# Side chains at the interface of a PemK minibinder

The target is the growth inhibitor PemK from unclassified Nitrosomonadales.

Target sequence: MKMQFSPQVGDVCFCHLPEEGFAKQAKLRPVIILDAAIEDGIQYLTVAKDTSQNIDKCYLGEFVVTSSTDLRVCGLVKPTKFQLNRIEKLPLSDQWFEGKIGSLPTTLHPALVRAAQETGLI

Starting binder sequence: MSERIRELIARVERAVENGADSAPDYYVELAFEDLDPEERREIMEEILEELARDDNARVRRAARRKLRELRQ

Computed backbone of the complex, before any changes:
């Protein structure tokens, strides 16, 4: 696929996430797409951040990807936690996003919905 | 040849085809985070040399650019 990056909810993509605090340098991380909206002619994506830390703890608004099959479908190489209590809304541009590396398997859709409910996103 | 490296090559190839040009950095760093930096670099170069011969022009271009950066 060339040039047309058209992310959909549930896609896992690379994102140059802003660091918290004194955001010195954006850090490349997988993110999961939660929403896409156009505001004032600019497309924005809402994403949930990932972490490889504390995988054995699943706080409110989080879900984990651990099975080798699910990781492969998501484009991930190690157990990963997505944190729906840590979202970013960023314009769809090459500054912030690279292409898709995978997607959330349907077996994990209930976990995503539960985490979204826990954070009040739905 | 390591089955693990072959699997990574396939993942990197697909991701770069889809526009995720940072895939070599991401996958090698995470998959081999317990190796020292020189060993990771050797694996990175092995993967990039294979991708520099890929059938897809976008993949070849990205791989060759990354190799130049590593060899500066």
């Amino acid at each position: 696929m060339k040039m047309q990056f058209s992310p959909q909810v549930g896609d896992v993509c690379f994102c140059h996430l802003p660091e918290e605090g004194f955001a010195k340098q954006a850090k490349l991380r997988p993110v999961i797409i939660l929403d896409a909206a156009i505001e004032d002619g600019i497309q924005y994506l809402t994403v949930a951040k990932d972490t490889s830390q504390n995988i054995d703890k699943c706080y409110l608004g989080e879900f984990v990807v651990t099975s080798s099959t699910d990781l492969r479908v998501c484009g991930l190489v190690k157990p990963t936690k997505f944190q729906l209590n840590r979202i970013e809304k960023l314009p769809l541009s090459d500054q912030w996003f690279e292409g898709k590396i995978g997607s959330l398997p349907t077996t994990l859709h209930p976990a995503l919905v539960r985490a979204a409910q826990e954070t009040g996103l739905i | 040849m390591s089955e693990r490296i072959r699997e990574l090559i396939a993942r990197v190839e697909r991701a770069v085809e889809n526009g995720a040009d940072s895939a070599p950095d991401y996958y090698v760093e995470l998959a081999f985070e317990d190796l020292d930096p020189e060993e990771r670099r050797e694996i990175m170069e092995e993967i990039l040399e294979e991708l520099a011969r890929d059938d897809n022009a976008r993949v070849r271009r990205a791989a060759r650019r990354k190799l130049r950066e590593l060899r500066q």

All structures and binding effects described here are computed predictions that only experiments could confirm.

## Helix 2 and the end of helix 1

What does Tyr27→Val do in the binder's helix 2, where the tyrosine rests against the target's Gly75 and Val77 and hydrogen-bonds to the Gly75 backbone? It is predicted to impair binding relative to the starting design, which remains the reference, meaning the best design so far and the basis for the next trial. The variant cannot be placed reliably on the target. Valine may be too short to reach this target loop.

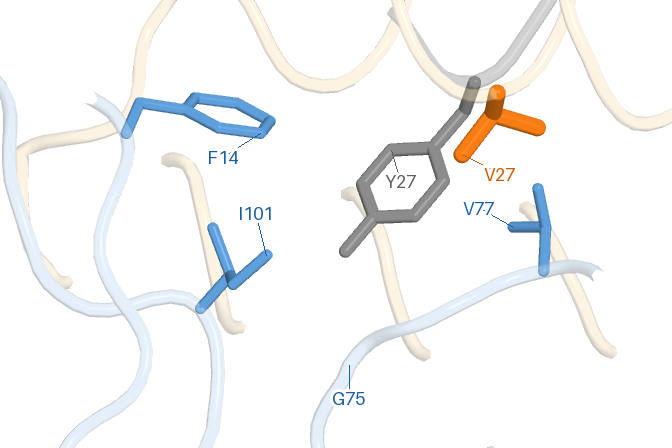
Tyr27→Val, with the old side chain in gray, the new one in orange, and target residues Phe14, Gly75, Val77 and Ile101 in blue. Here and below, any dashes link polar atoms that lie close in one sampled model; some don't hold up in repeat predictions, and the text doesn't count them.

At the end of helix 1, the binder's Asn18 only grazes the target's Gly99 and Lys100, so what comes of lengthening it with Asn18→Gln? The edit is predicted to be damaging and is dropped. Glutamine brushes the same residues and the target's Phe5, but such faint contacts do not explain the loss.

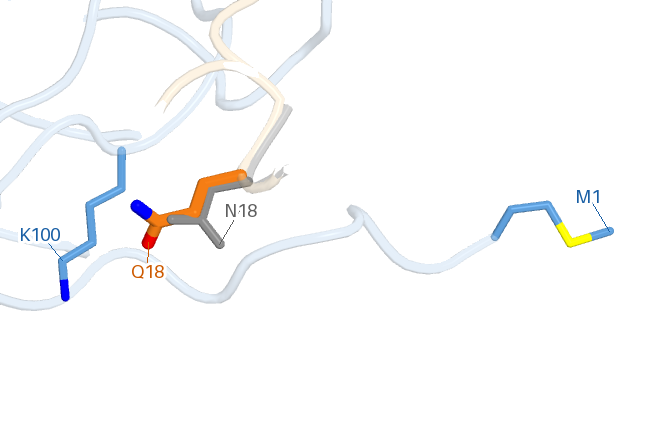
Asn18→Gln beside target residues Met1 and Lys100.

How does Leu30→Phe fare in helix 2, where the leucine lies against the target's Val77 and Lys78? It is predicted to be tolerated, with no clear gain, so the reference keeps leucine. Phenylalanine has the same partners, while the binder's Tyr26 adds contacts with the target's Leu76 and Val77. There seems to be room for a ring here but little need for one.

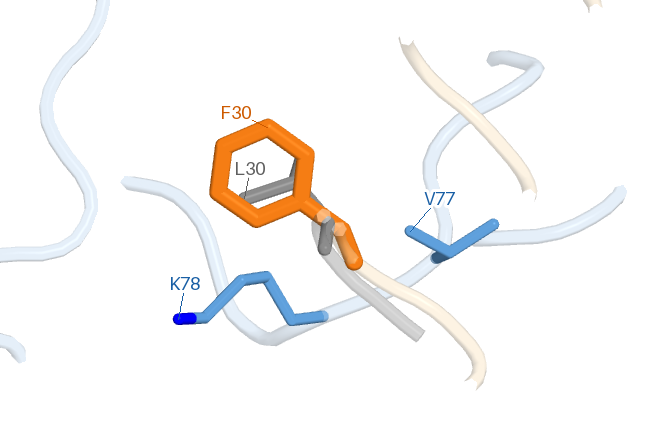
Leu30→Phe beside target residues Val77 and Lys78.

## The helices facing the target's Arg72 to Val77

In helix 1, the binder's Leu8 has no lasting target contact, while its Arg11 leans on the target's Arg72 and hydrogen-bonds to the Leu76 backbone. What happens when both change along with the tyrosine facing the target's Gly75 and Val77, in Leu8→Ile/Arg11→Met/Tyr27→Met? The combination is predicted to improve binding and becomes the reference.

Met11 now lies along the target's Arg72, Gly75 and Leu76, Met27 meets its Val77 and Ile101, and Ile8 just reaches its Val77. The binder's Arg4 also gains a hydrogen bond to that valine's backbone, and its Glu7 packs against the target's Arg72 and forms a salt bridge with it. Flexible, nonpolar methionines plausibly mold to this surface, and replacing Arg11 removes a positive charge next to another. This trial alone cannot divide the credit among the edits.

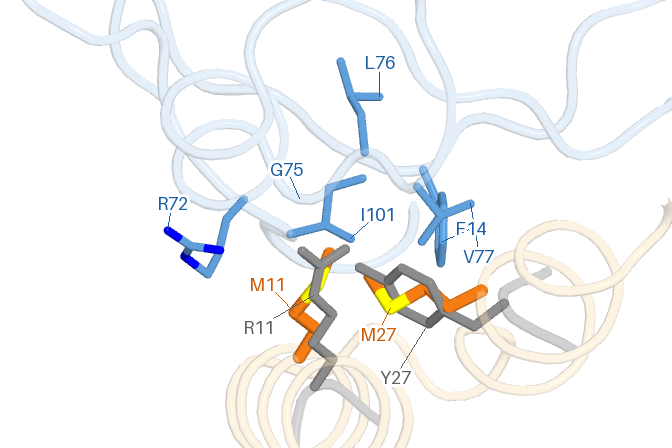
Tyr27→Met and Arg11→Met among target residues Phe14, Arg72, Gly75, Leu76, Val77 and Ile101.

What follows from Glu7→Asp/Ala20→Tyr/Met27→Ile, which alters the salt bridge partner of the target's Arg72, a loop alanine resting on its Phe14 and Gly99, and the methionine against its Val77 and Ile101? These edits are predicted to impair binding severely, and none is kept. No dependable bound arrangement emerges. Aspartate's shorter reach, tyrosine's bulk or isoleucine's branching near the backbone could each be responsible.

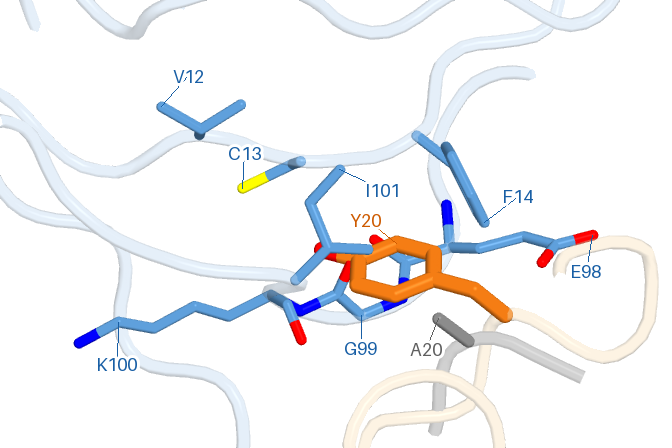
Ala20→Tyr, with the variant laid onto the earlier design's pose, near target residues including Phe14, Glu98, Gly99 and Ile101.

What does an aromatic ring do in Met11→Phe, where the methionine covers the target's Arg72, Gly75 and Leu76? The edit is predicted to be highly damaging, so methionine stays. The binder's position on the target becomes uncertain. Both side chains are hydrophobic, which suggests that shape matters: a rigid ring may not fit where a slender chain can bend.

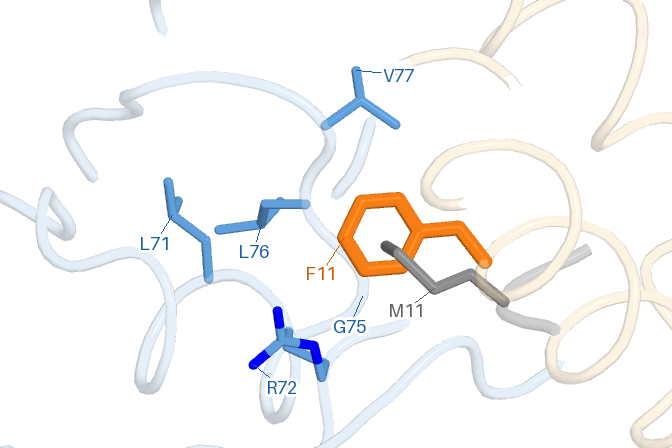
Met11→Phe beside target residues Leu71, Arg72, Gly75, Leu76 and Val77.

## The binder's loops and their flanking helices

The binder's Arg4 hydrogen-bonds to the target's Val77 backbone, and Asn18 skims the target's Gly99 and Lys100. Ser22, at the start of helix 2, touches the target's Leu28 and hydrogen-bonds to its Glu98. How does Arg4→Phe/Asn18→Gln/Ser22→Tyr compare with the reference? It is predicted to impair binding greatly and is set aside. There is no trustworthy bound structure to inspect. Replacing hydrogen-bonding side chains with large rings may be costly, and Gln18 is already unfavorable alone in the starting design, but their shares cannot be separated.

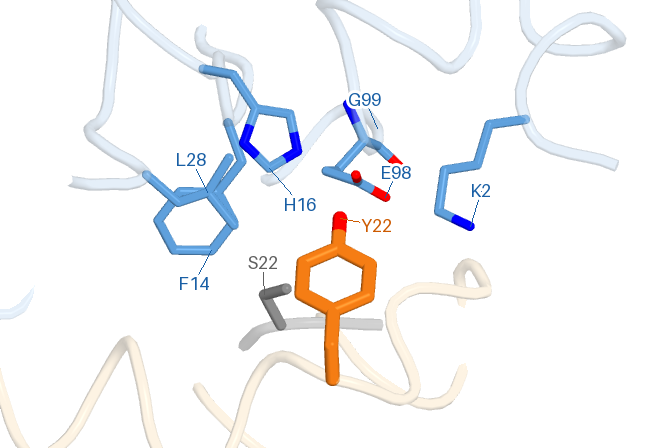
Ser22→Tyr near target residues including Phe14, His16, Leu28 and Glu98.

Just past helix 2, the binder's Glu33 forms a salt bridge with the target's Lys78, whereas Arg58 in helix 4 has no regular target partner. What results when they change together with the arginine bonded to the target's Val77, in Arg4→Val/Glu33→Gly/Arg58→Phe? This set is predicted to be very damaging, and the reference stands.

None of the new residues holds a target contact. The binder's Gly19 also loses its backbone hydrogen bond to the target's Gly99, and the binder's Ala31 no longer presses on the target's Val77. Removing polar links to both Val77 and Lys78 is a plausible cause, although an effect of Phe58 on the binder's fold cannot be excluded.

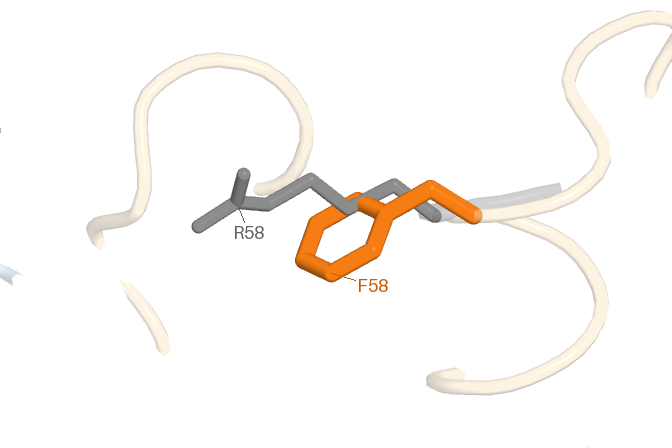
Arg58→Phe, with the old binder laid onto the new pose and no target residue close enough to draw.

What difference does a hydroxyl make in Ala20→Ser, at the loop position nestled against the target's Phe14 and Gly99? It is predicted to impair binding sharply, so alanine is retained. Serine only skims the target's Phe14, Glu98, Gly99 and Ile101. Backbone hydrogen bonds from the binder's Gly19 and Asp21 disappear, as does its Glu7 packing against the target's Arg72. The site probably suits a small nonpolar group, since a hydroxyl needs both extra room and a partner to replace the water it sheds.

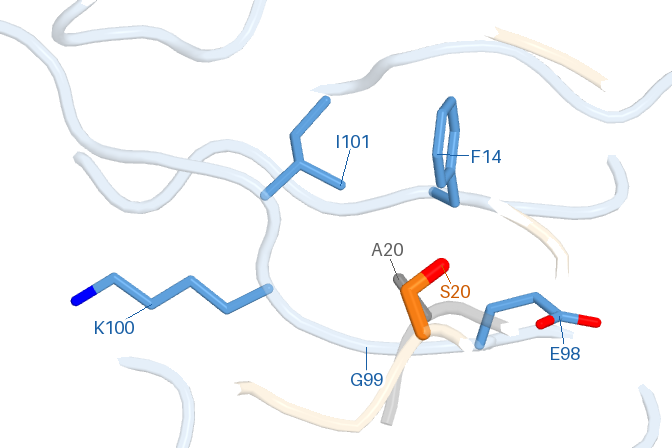
Ala20→Ser among target residues Phe14, Glu98, Gly99, Lys100 and Ile101.

What if the helix 2 leucine against the target's Val77 and Lys78 shrinks, as in Leu30→Val? The edit is predicted to be tolerated but is not carried forward. Valine keeps both partners. The binder's Gly19 loses its bond to the target's Gly99, and Ser22 its contact with the target's Leu28, suggesting that neither interaction is essential.

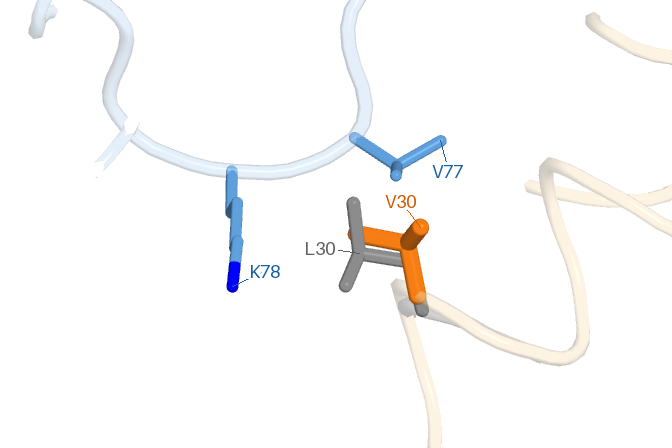
Leu30→Val beside target residues Val77 and Lys78.

The binder's Glu17, in helix 1, makes no sustained contact with the target, so how does Glu17→Ala fare? It is predicted to be advantageous, and this variant becomes the reference. Alanine does not engage the target either, but the binder's Ser22 shifts its packing from the target's Leu28 to Phe14, and the binder's Tyr26 picks up Leu28. The contacts offer no direct explanation. Alanine's preference for helices may help position the neighboring loop.

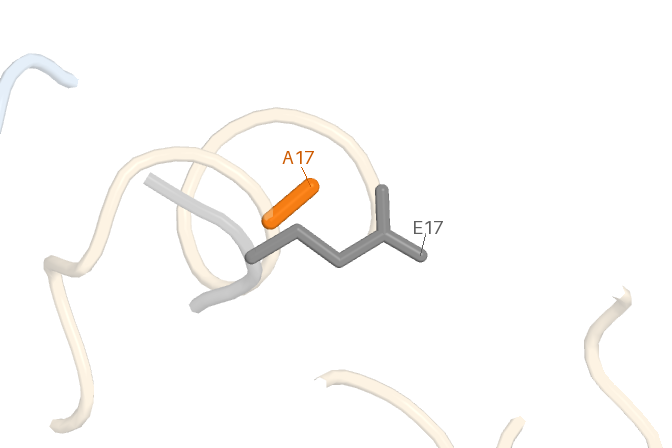
Glu17→Ala, with no target residue close enough to draw.

## The helical face across the target's strands and loop

What is the effect of Tyr26→Asn in helix 2, where the ring spans Phe14, Leu28 and Pro30 on the target's strands? The edit is predicted to be severely damaging and is discarded. Asparagine still touches Phe14 and adds a hydrogen bond to the Leu28 backbone, but no longer packs against Leu28 or Pro30. In the binder, Met27 gains contact with the target's Phe14 as Ser22 loses it, and Asn18 leaves the target's Lys100. The new hydrogen bond apparently cannot replace a ring's broad cover of a hydrophobic patch.

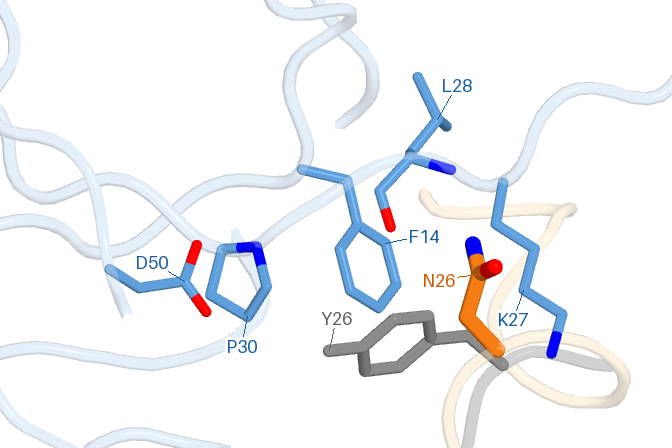
Tyr26→Asn among target residues Phe14, Lys27, Leu28, Pro30 and Asp50.

With the binder's Met11 now against the target's Arg72, Gly75, Leu76 and Val77, what does restoring the starting residue through Met11→Arg do? It is predicted to impair binding strongly, leaving the reference unchanged. The variant has no well-defined placement, perhaps because a positive charge is unwelcome near the target's Arg72. Arginine is accommodated in the starting design, so context probably matters, but this single edit shows that the reference's predicted binding depends on Met11.

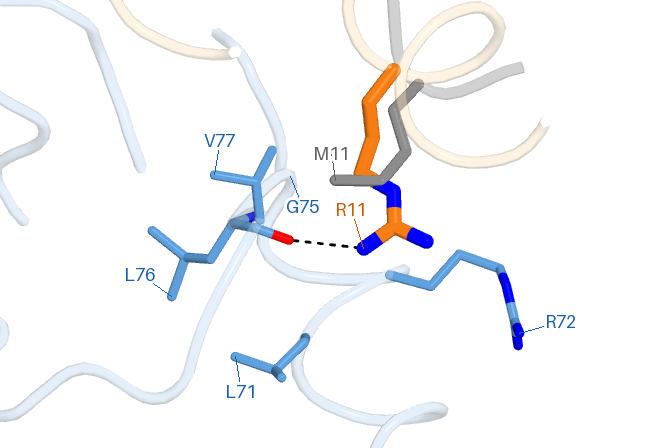
Met11→Arg beside target residues Leu71, Arg72, Gly75, Leu76 and Val77.

In helix 1, Ile8 now touches the target's Val77, and Arg14 hydrogen-bonds to the target backbone at Arg72 and Ile101. In the binder's loop, Asp21 grazes the target's Glu98. Where does Ile8→Val/Arg14→Glu/Asp21→Ser leave the design? It is predicted to leave binding about the same and is not adopted.

Val8 loses steady contact, Glu14 forms a salt bridge with the target's Arg72 as Glu7 gives one up, and Ser21 makes a backbone hydrogen bond to the target's Glu98. Among other shifts, the binder's Tyr26 gains contacts with the target's Leu76 and Val77. The gains and losses may simply cancel.

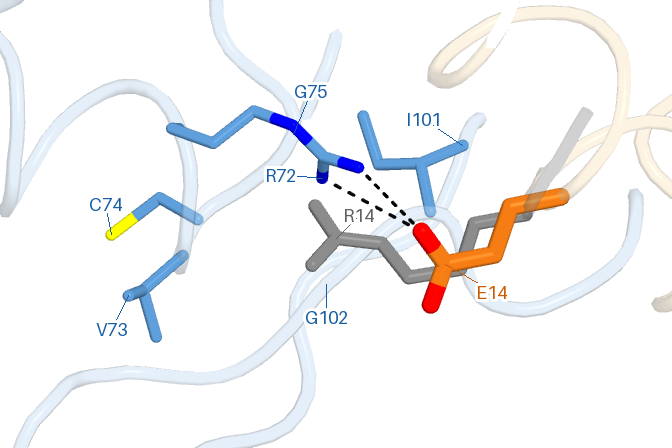
Arg14→Glu near target residues including Arg72, Gly75 and Ile101.

How does a negative charge sit in place of the leucine touching the target's Val77 and Lys78, as in Leu30→Glu? The edit is predicted to be tolerated, and the reference again keeps leucine. Glutamate preserves both contacts and adds a salt bridge to Lys78, while the binder's Tyr26 loses the target's Leu28. The charge pair may only repay the cost of drawing those groups partly out of water.

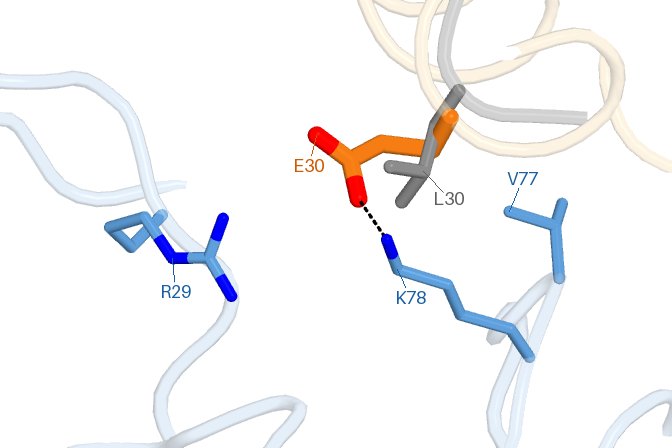
Leu30→Glu beside target residues Arg29, Val77 and Lys78.

The binder's Ala31 in helix 2 only just reaches the target's Val77, so what does the longer side chain of Ala31→Met bring? It is predicted to impair binding and is not kept. Methionine does settle against Val77, but the binder's Arg4 loses its hydrogen bond to that residue's backbone, and Tyr26 loses contact with the target's Leu28. The added bulk may disturb an already well-occupied area.

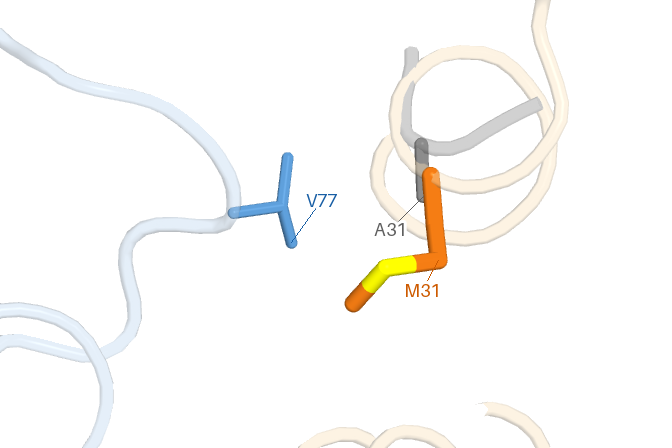
Ala31→Met beside target residue Val77.

## The whole interface

The best design overall carries Leu8→Ile/Arg11→Met/Glu17→Ala/Tyr27→Met. It is predicted to bind far better than the starting design, and its interface is modelled with confidence.

Final binder sequence: MSERIREIIAMVERAVANGADSAPDYMVELAFEDLDPEERREIMEEILEELARDDNARVRRAARRKLRELRQ

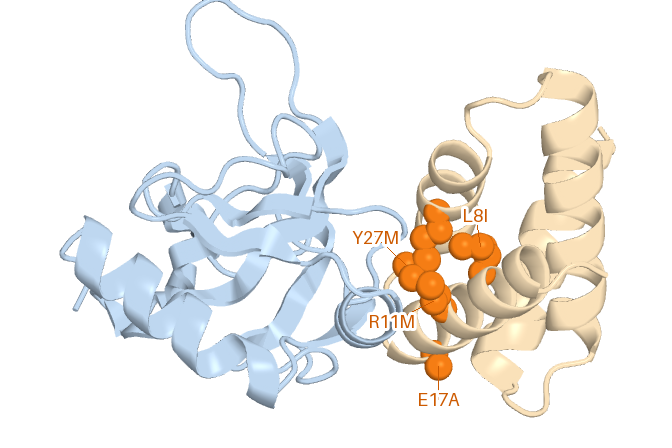
The final complex, with the target in pale blue, the binder in pale orange, and side chains that differ from the start as orange spheres.

The predictions favor a binder that covers two neighboring target surfaces with well-fitted side chains. Along the target's Arg72 to Val77, they favor flexible, uncharged methionine at binder position 11 over phenylalanine or arginine. Methionine also appears to suit position 27, against the target's Val77 and Ile101, although it is never tested alone. Around the target's Phe14, they favor a small nonpolar alanine at binder position 20 and a broad tyrosine ring at 26.

Polar links surround this core, from the binder's Arg4 to the target's Val77 backbone, from Ser22 to the target's Glu98, and from Glu33 to the target's Lys78. They seem worth keeping, though the evidence comes from combined edits. Alanine is preferred to glutamate at binder position 17, while position 30 accepts aromatic, smaller or acidic replacements. The predictions disfavor serine at 20, asparagine at 26, a short branched valine at 27, and lengthening to glutamine at 18 or methionine at 31, even where the edit adds a contact.